# Shaping a minibinder against SdhE

The starting design is a 94-residue minibinder that lays its first and second helices against a largely helical patch of the FAD assembly factor SdhE from Alphaproteobacteria.

Target sequence: MTNKEILKKQIIYRSTHRGTKEMDLLLGNFVKKNIGKFTDSELKDLENLLEIDDEILLKWFFGKNNKNLVPLSKISKMFKEFKS

Starting design: SPEQTAEMTEILFLAILHLFVKAGKAGPARREELAETAEDEIEALLKIADEKKGKKVLAEIIAEGEKKRPKVKNPKEKEAFKEVMERHKRKFLN

Structure prediction before any mutation:
């Protein structure tokens, strides 16, 4: 198993075991559907996204006045547009 | 797609219910923050699931919250939980 394959499995696990059911579903589904096509740089951006608390991510994802809560990246833009 | 809408509706059901529960346990300033966040998420629900269906889902969220409320041991938290749900019911269902 390559280092990239190991990293992808770790990211899938972290995306589906976060501590809130709603974020396990939202972020977990996004990651599982898209991770196969991510480059190394995009996987790094995704790791950074995963470090953000579920409350902050949900507030940013659905909220109106919280645009500075999550750093802009190709990955955060893709996630924000996921199913919306 | 109807499948994507159903998935996002389920996520919002859980998120809004979770916010109501947390708001009941929170002090006044934190409760207001959580209530305002819930308003934003209810607005998203009404947009994603259309207004009529989204209102039905919100009613179901509140019904589920009322099943949980009797199990809250602290009387002030139990009443705060009720008040947060009634606030959103009045704003979005009336």
């Amino acid at each position: 198993m390559t280092n990239k394959e190991i990293l992808k499995k770790q990211i899938i696990y972290r995306s589906t075991h976060r501590g809130t059911k709603e974020m396990d579903l939202l972020l977990g589904n996004f990651v599982k559907k898209n991770i196969g096509k991510f480059t190394d740089s995009e996987l790094k951006d995704l790791e950074n996204l995963l470090e953000i608390d579920d409350e902050i991510l949900l507030k940013w994802f659905f909220g109106k006045n919280n645009k500075n809560l999550v750093p802009l990246s190709k990955i955060s833009k893709m996630f924000k547009e996921f199913k919306s | 797609s109807p499948e994507q809408t159903a998935e996002m509706t389920e996520i919002l059901f859980l998120a809004i219910l979770h916010l109501f529960v947390k708001a009941g346990k929170a002090g006044p300033a934190r409760r207001e923050e959580l209530a305002e966040t819930a308003e934003d998420e209810i607005e998203a629900l009404l947009k994603i699931a259309d207004e009529k269906k989204g209102k039905k889902v919100l009613a179901e969220i509140i019904a589920e919250g009322e099943k949980k409320r009797p199990k809250v041991k602290n009387p002030k938290e139990k009443e705060a939980f009720k008040e947060v749900m009634e606030r959103h019911k009045r704003k979005f269902l009336n």

From the binder's first helix, Met8, Ile11 and Leu12 cover a hydrophobic surface formed by target Leu25, Leu26, Phe61 and Phe62, while His18 hydrogen-bonds to target Glu22. The second helix adds salt bridges to target Glu55 and Lys64. All structures and binding outcomes here come from prediction, not experiment.

Each mutant is compared with the working design, the best sequence up to that point.

## p.Ile11Val

What happens when binder Ile11 is trimmed to valine? The mutation is predicted to impair binding severely. From the first helix, isoleucine nestles against target Glu22, Leu25, Leu26 and Phe62, whereas the mutant cannot be placed reliably. Valine is only one carbon smaller, which suggests that this space needs to be fully filled.

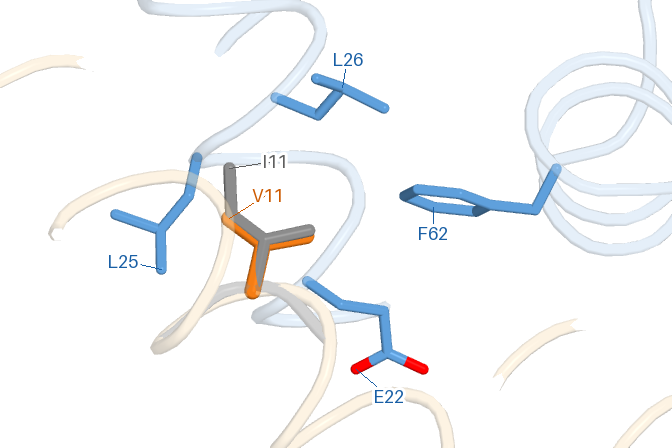
Binder p.Ile11Val overlaid on the earlier pose, with the old side chain gray, the new one orange, and target Glu22, Leu25, Leu26 and Phe62 blue. Here and below, any dashes link polar atoms that lie close in one sampled model; some don't hold up in repeat predictions, and the text doesn't count them.

## p.Glu43Gly

How does glycine fare in place of binder Glu43? It brings a large predicted loss. The glutamate forms a salt bridge with Lys64 in a target loop, and no dependable complex emerges without it. Glycine removes the charge and may also loosen the binder's second helix.

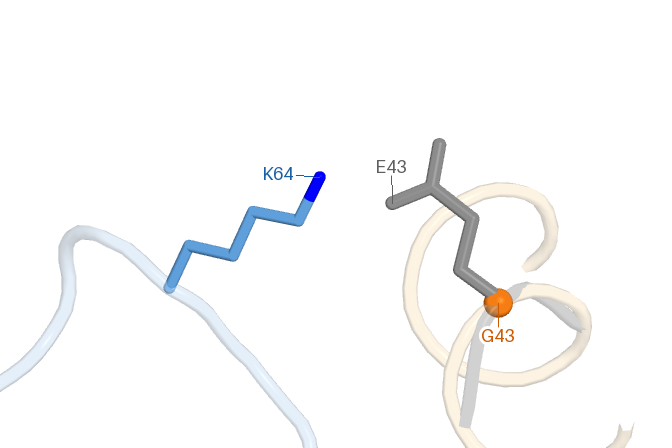
Binder p.Glu43Gly overlaid on the earlier pose, beside target Lys64.

## p.Met8Leu

What does exchanging binder Met8 for leucine do? Predicted binding is greatly impaired. Methionine lies among target Leu26, Phe61, Phe62 and Lys83, while the mutant's placement is uncertain. Leucine is also hydrophobic, but its branched shape probably cannot follow the path of the flexible methionine chain.

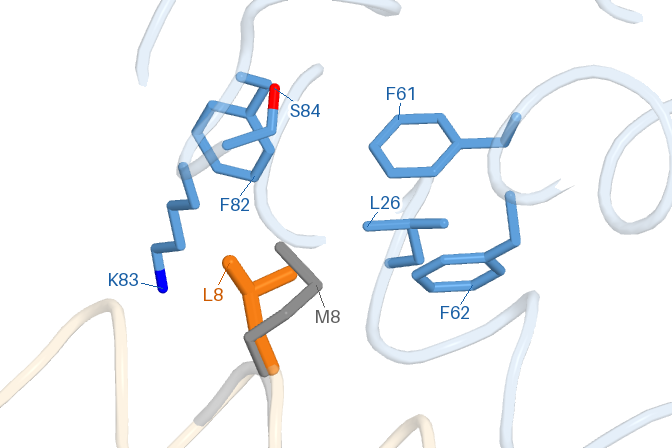
Binder p.Met8Leu overlaid on the earlier pose, among target Leu26, Phe61, Phe62, Phe82 and Lys83.

## p.Arg30Phe

What if binder Arg30, on the second helix, becomes phenylalanine? The predicted loss is large. Arginine makes a salt bridge with target Glu55, and the mutant has no trustworthy bound arrangement. A neutral ring is presumably a poor partner for that carboxylate.

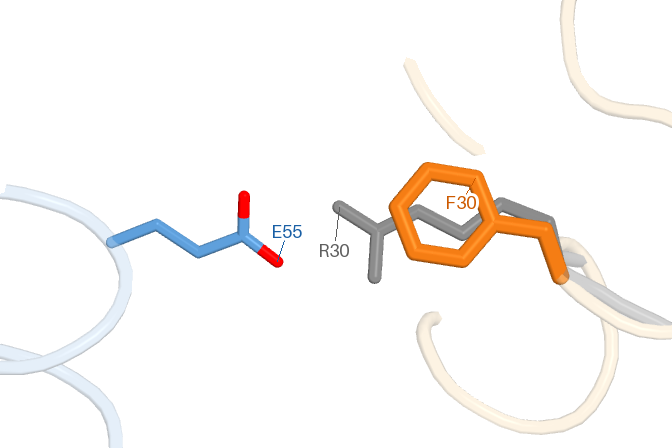
Binder p.Arg30Phe overlaid on the earlier pose, near target Glu55.

## p.Arg30Lys

How does lysine compare with binder Arg30? It too is predicted to impair binding sharply. The positive charge that pairs with target Glu55 remains, yet the binder's position becomes uncertain. Taken with the phenylalanine mutant, this suggests that arginine's longer reach or its hydrogen-bonding guanidinium group matters beyond charge alone.

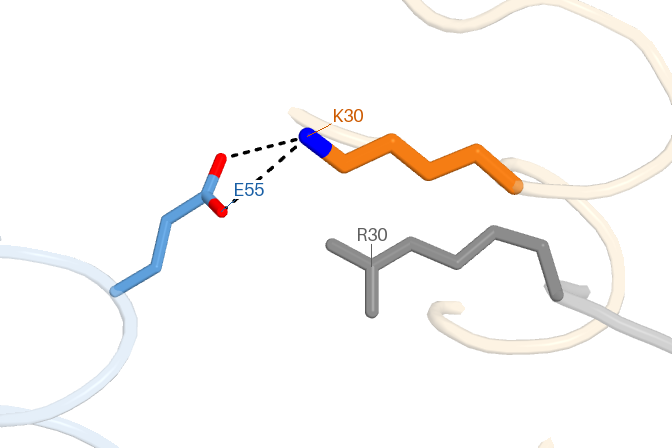
Binder p.Arg30Lys with target Glu55.

## p.His18Tyr

What follows from replacing binder His18 with tyrosine? The result is a large predicted loss. Histidine touches target Thr20 and Glu22 and hydrogen-bonds to the latter, but the mutant finds no convincing fit. Tyrosine's hydroxyl sits farther from the backbone than histidine's ring nitrogens, so it may overshoot that partner.

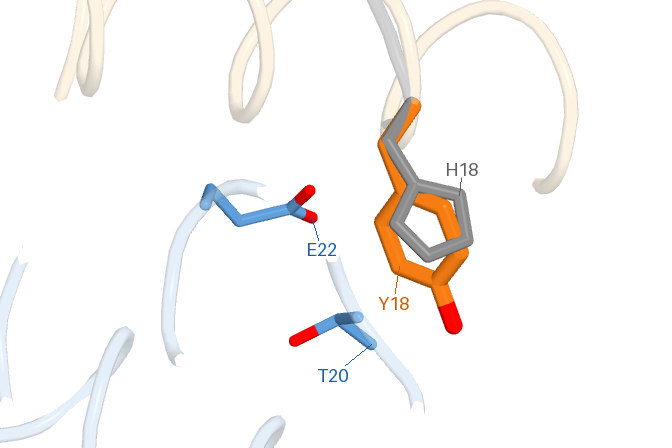
Binder p.His18Tyr overlaid on the earlier pose, next to target Thr20 and Glu22.

## p.Glu41Phe

What if binder Glu41, on the second helix, becomes phenylalanine? This is predicted to improve binding greatly, and the mutant becomes the working design. Glutamate rests only against target Phe62, whereas the ring also reaches target Leu58 and Lys59. The likely benefit is that a nonpolar group now covers a hydrophobic surface where a charge was poorly suited.

Elsewhere, binder Glu33 gains a salt bridge to target Lys59 while coming close to the like charge of target Glu55, and binder Gln4 leaves target Lys83.

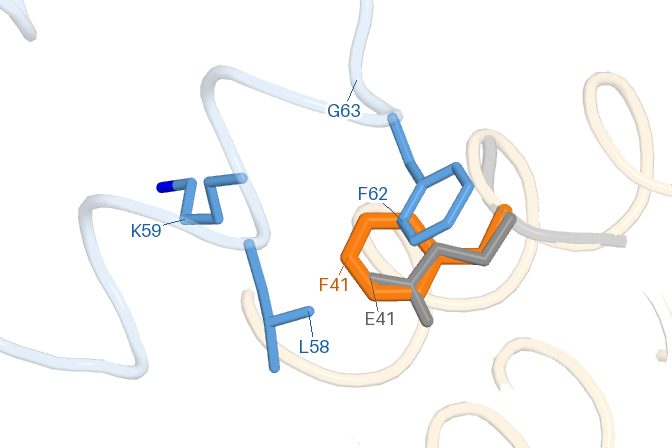
Binder p.Glu41Phe with target Leu58, Lys59, Phe62 and Gly63.

## p.Ala15Asn

How does the design respond to asparagine at binder Ala15? It suffers a large predicted loss. In the working design this first-helix alanine only grazes target Glu22, and the mutant cannot be positioned with confidence. So light a contact explains little, though there may be no room for a larger, polar group.

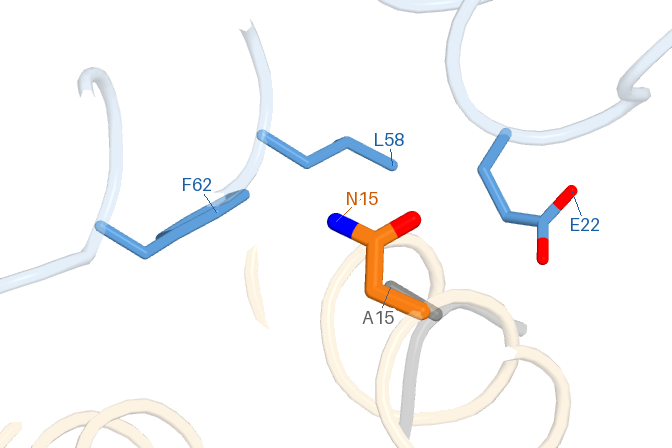
Binder p.Ala15Asn with target Glu22, Leu58 and Phe62.

## p.Asp40Arg

What comes of reversing the charge at binder Asp40 with arginine? The swap is predicted to impair binding heavily. Aspartate, on the second helix, lies against target Lys64, while arginine merely brushes target Phe62. Binder Met8 also loses a contact it has with target Phe82 in the working design. A positive side chain plausibly suits the neighborhood of the lysine less well.

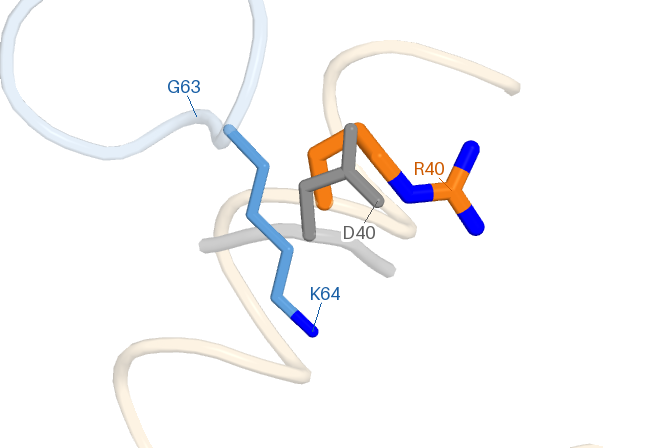
Binder p.Asp40Arg with target Gly63 and Lys64.

## p.Leu12Phe

What is the effect of phenylalanine at binder Leu12? A large loss is predicted. Leucine leans on target Phe62, and the mutant yields no reliable complex. With binder Met8, Ile11 and Phe41 gathered around the same target ring, another aromatic group may crowd the site.

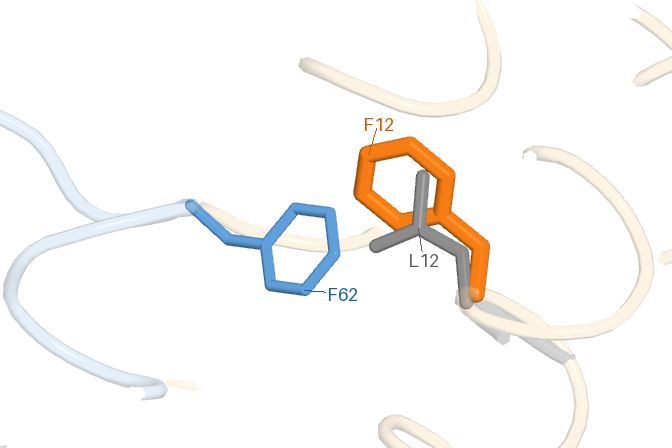
Binder p.Leu12Phe with target Phe62.

## p.Gln4Asn

What happens when binder Gln4 is shortened to asparagine? Predicted binding is about the same, and the working design keeps glutamine. Early in the first helix, glutamine hydrogen-bonds to the backbone of target Phe82, while asparagine rests on target Lys83. Binder Glu7 gains a salt bridge to that lysine and binder Met8 loses touch with target Phe82, so the changes may offset each other.

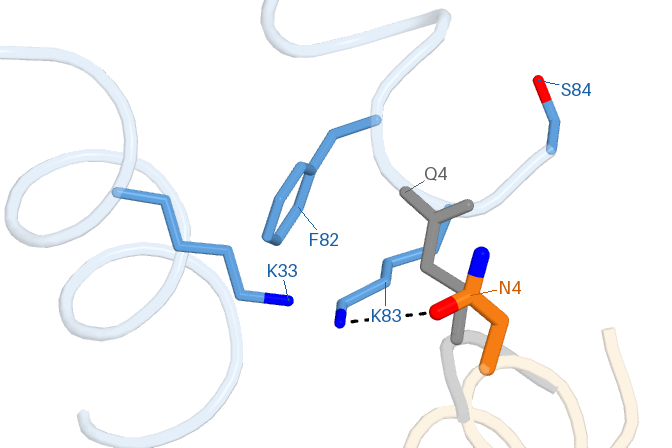
Binder p.Gln4Asn with target Lys33, Phe82, Lys83 and Ser84.

## p.Ala44Arg

How does arginine fare at binder Ala44? There is no clear predicted gain or loss, so alanine stays. Both side chains meet target Phe62 from the second helix. Arginine adds a hydrogen bond to the backbone of target Phe61, but binder Met8 parts from target Phe82, which perhaps cancels any benefit.

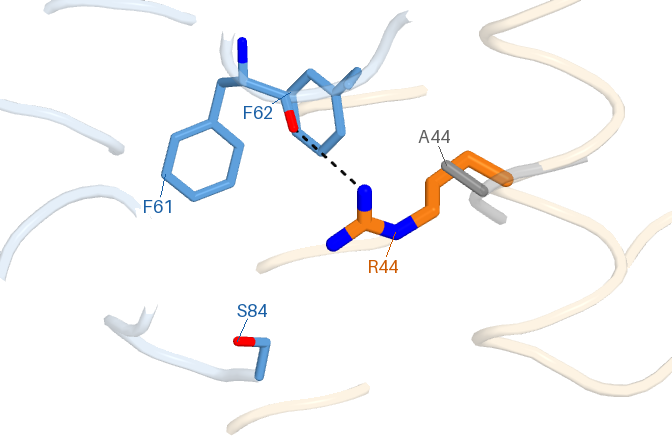
Binder p.Ala44Arg with target Phe61, Phe62 and Ser84.

## p.Glu43Asp

What does aspartate do in place of binder Glu43? It leaves predicted binding essentially unchanged and is not carried forward. The shorter acid keeps the salt bridge to target Lys64 and also sits snugly against it. Set beside the glycine mutant, this suggests that having an acidic side chain matters more than its length.

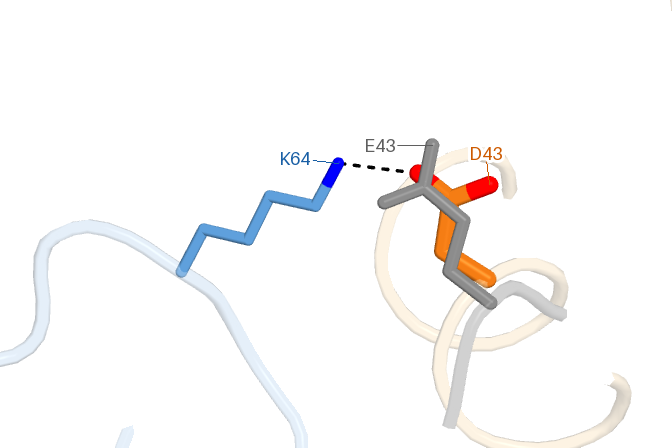
Binder p.Glu43Asp with target Lys64.

## p.Ala44Leu

What if binder Ala44 becomes leucine? The mutation is predicted to impair binding severely. Leucine contacts target Phe62 just as alanine does, so the contacts do not explain the result. Since the longer arginine is tolerated, branching near the backbone is a likelier cause than size alone.

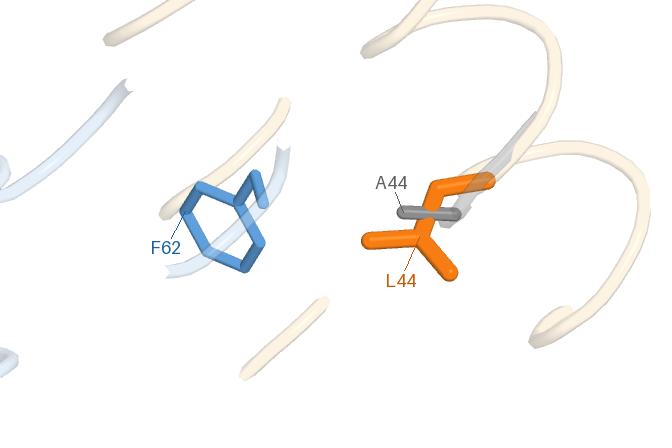
Binder p.Ala44Leu with target Phe62.

## p.Leu12Trp

How does tryptophan compare with binder Leu12? It gives a large predicted loss. Leucine fits against target Phe62, but with tryptophan the binder has no well-defined placement. As with phenylalanine, a broad, rigid ring seems to be more than this position can hold.

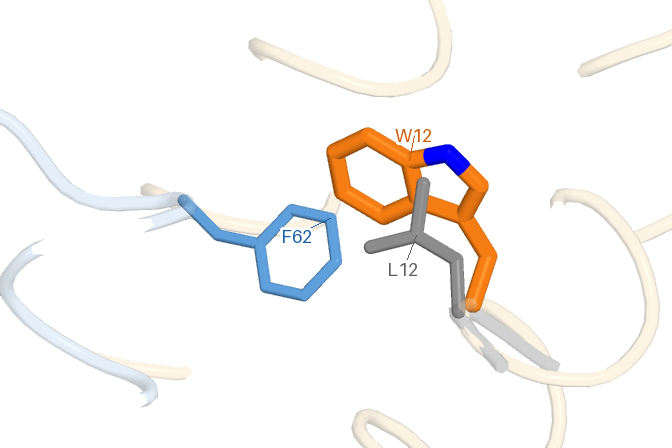
Binder p.Leu12Trp with target Phe62.

## p.Glu7Leu

What follows from replacing binder Glu7 with leucine? The mutation is predicted to improve binding and joins the working design. This first-helix glutamate forms salt bridges with target Lys33 and Lys83 in the starting design, but once binder Phe41 is present it only skims target Asn29 and Phe82. Leucine settles against both of these, and binder Gln4 gains packing against target Phe82 too. The nonpolar side chain probably extends the hydrophobic interface where the charge contributes little.

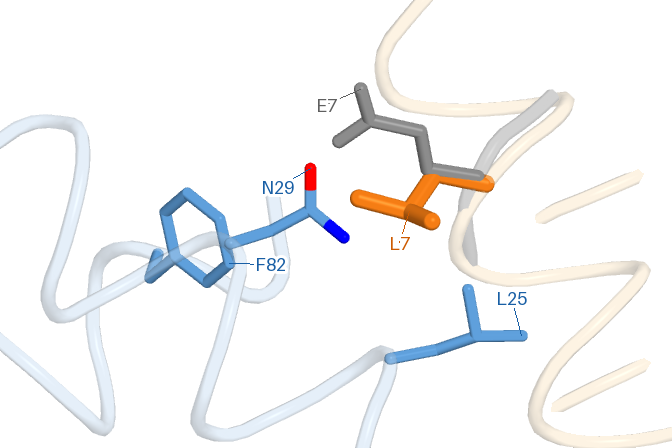
Binder p.Glu7Leu with target Leu25, Asn29 and Phe82.

## The design with p.Glu7Leu and p.Glu41Phe

The best design overall carries p.Glu41Phe and p.Glu7Leu. It shows a large predicted gain over the start, and its interface is modelled with confidence.

Final design: SPEQTALMTEILFLAILHLFVKAGKAGPARREELAETAEDFIEALLKIADEKKGKKVLAEIIAEGEKKRPKVKNPKEKEAFKEVMERHKRKFLN

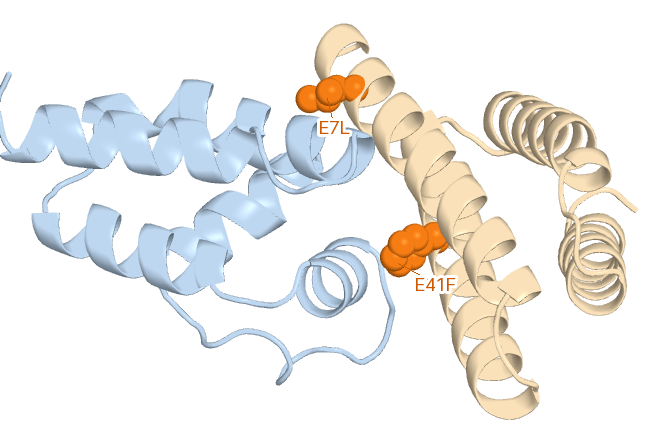
The whole final complex, with the target pale blue, the binder pale orange, and the side chains from p.Glu7Leu and p.Glu41Phe as orange spheres.

What does SdhE want from a binder? The predictions favor a closely fitted hydrophobic center around target Phe62, built from binder Met8, Ile11 and Leu12. They favor extending it with phenylalanine at binder position 41, toward target Leu58 and Lys59, and leucine at position 7, toward target Asn29 and Phe82.

Around that center, they favor specific polar partners: binder His18 for target Glu22, binder Arg30 for target Glu55, and acids at binder positions 40 and 43 for target Lys64. The binder appears to tolerate asparagine at 4, aspartate at 43 and arginine at 44.

The binder changes they disfavor are a shorter side chain at 11, leucine at 8 or 44, aromatic rings at 12, asparagine at 15, tyrosine at 18, lysine or phenylalanine at 30, arginine at 40 and glycine at 43. Several of these look conservative, so predicted binding to this surface seems to depend on matching each side chain's shape as well as its chemistry.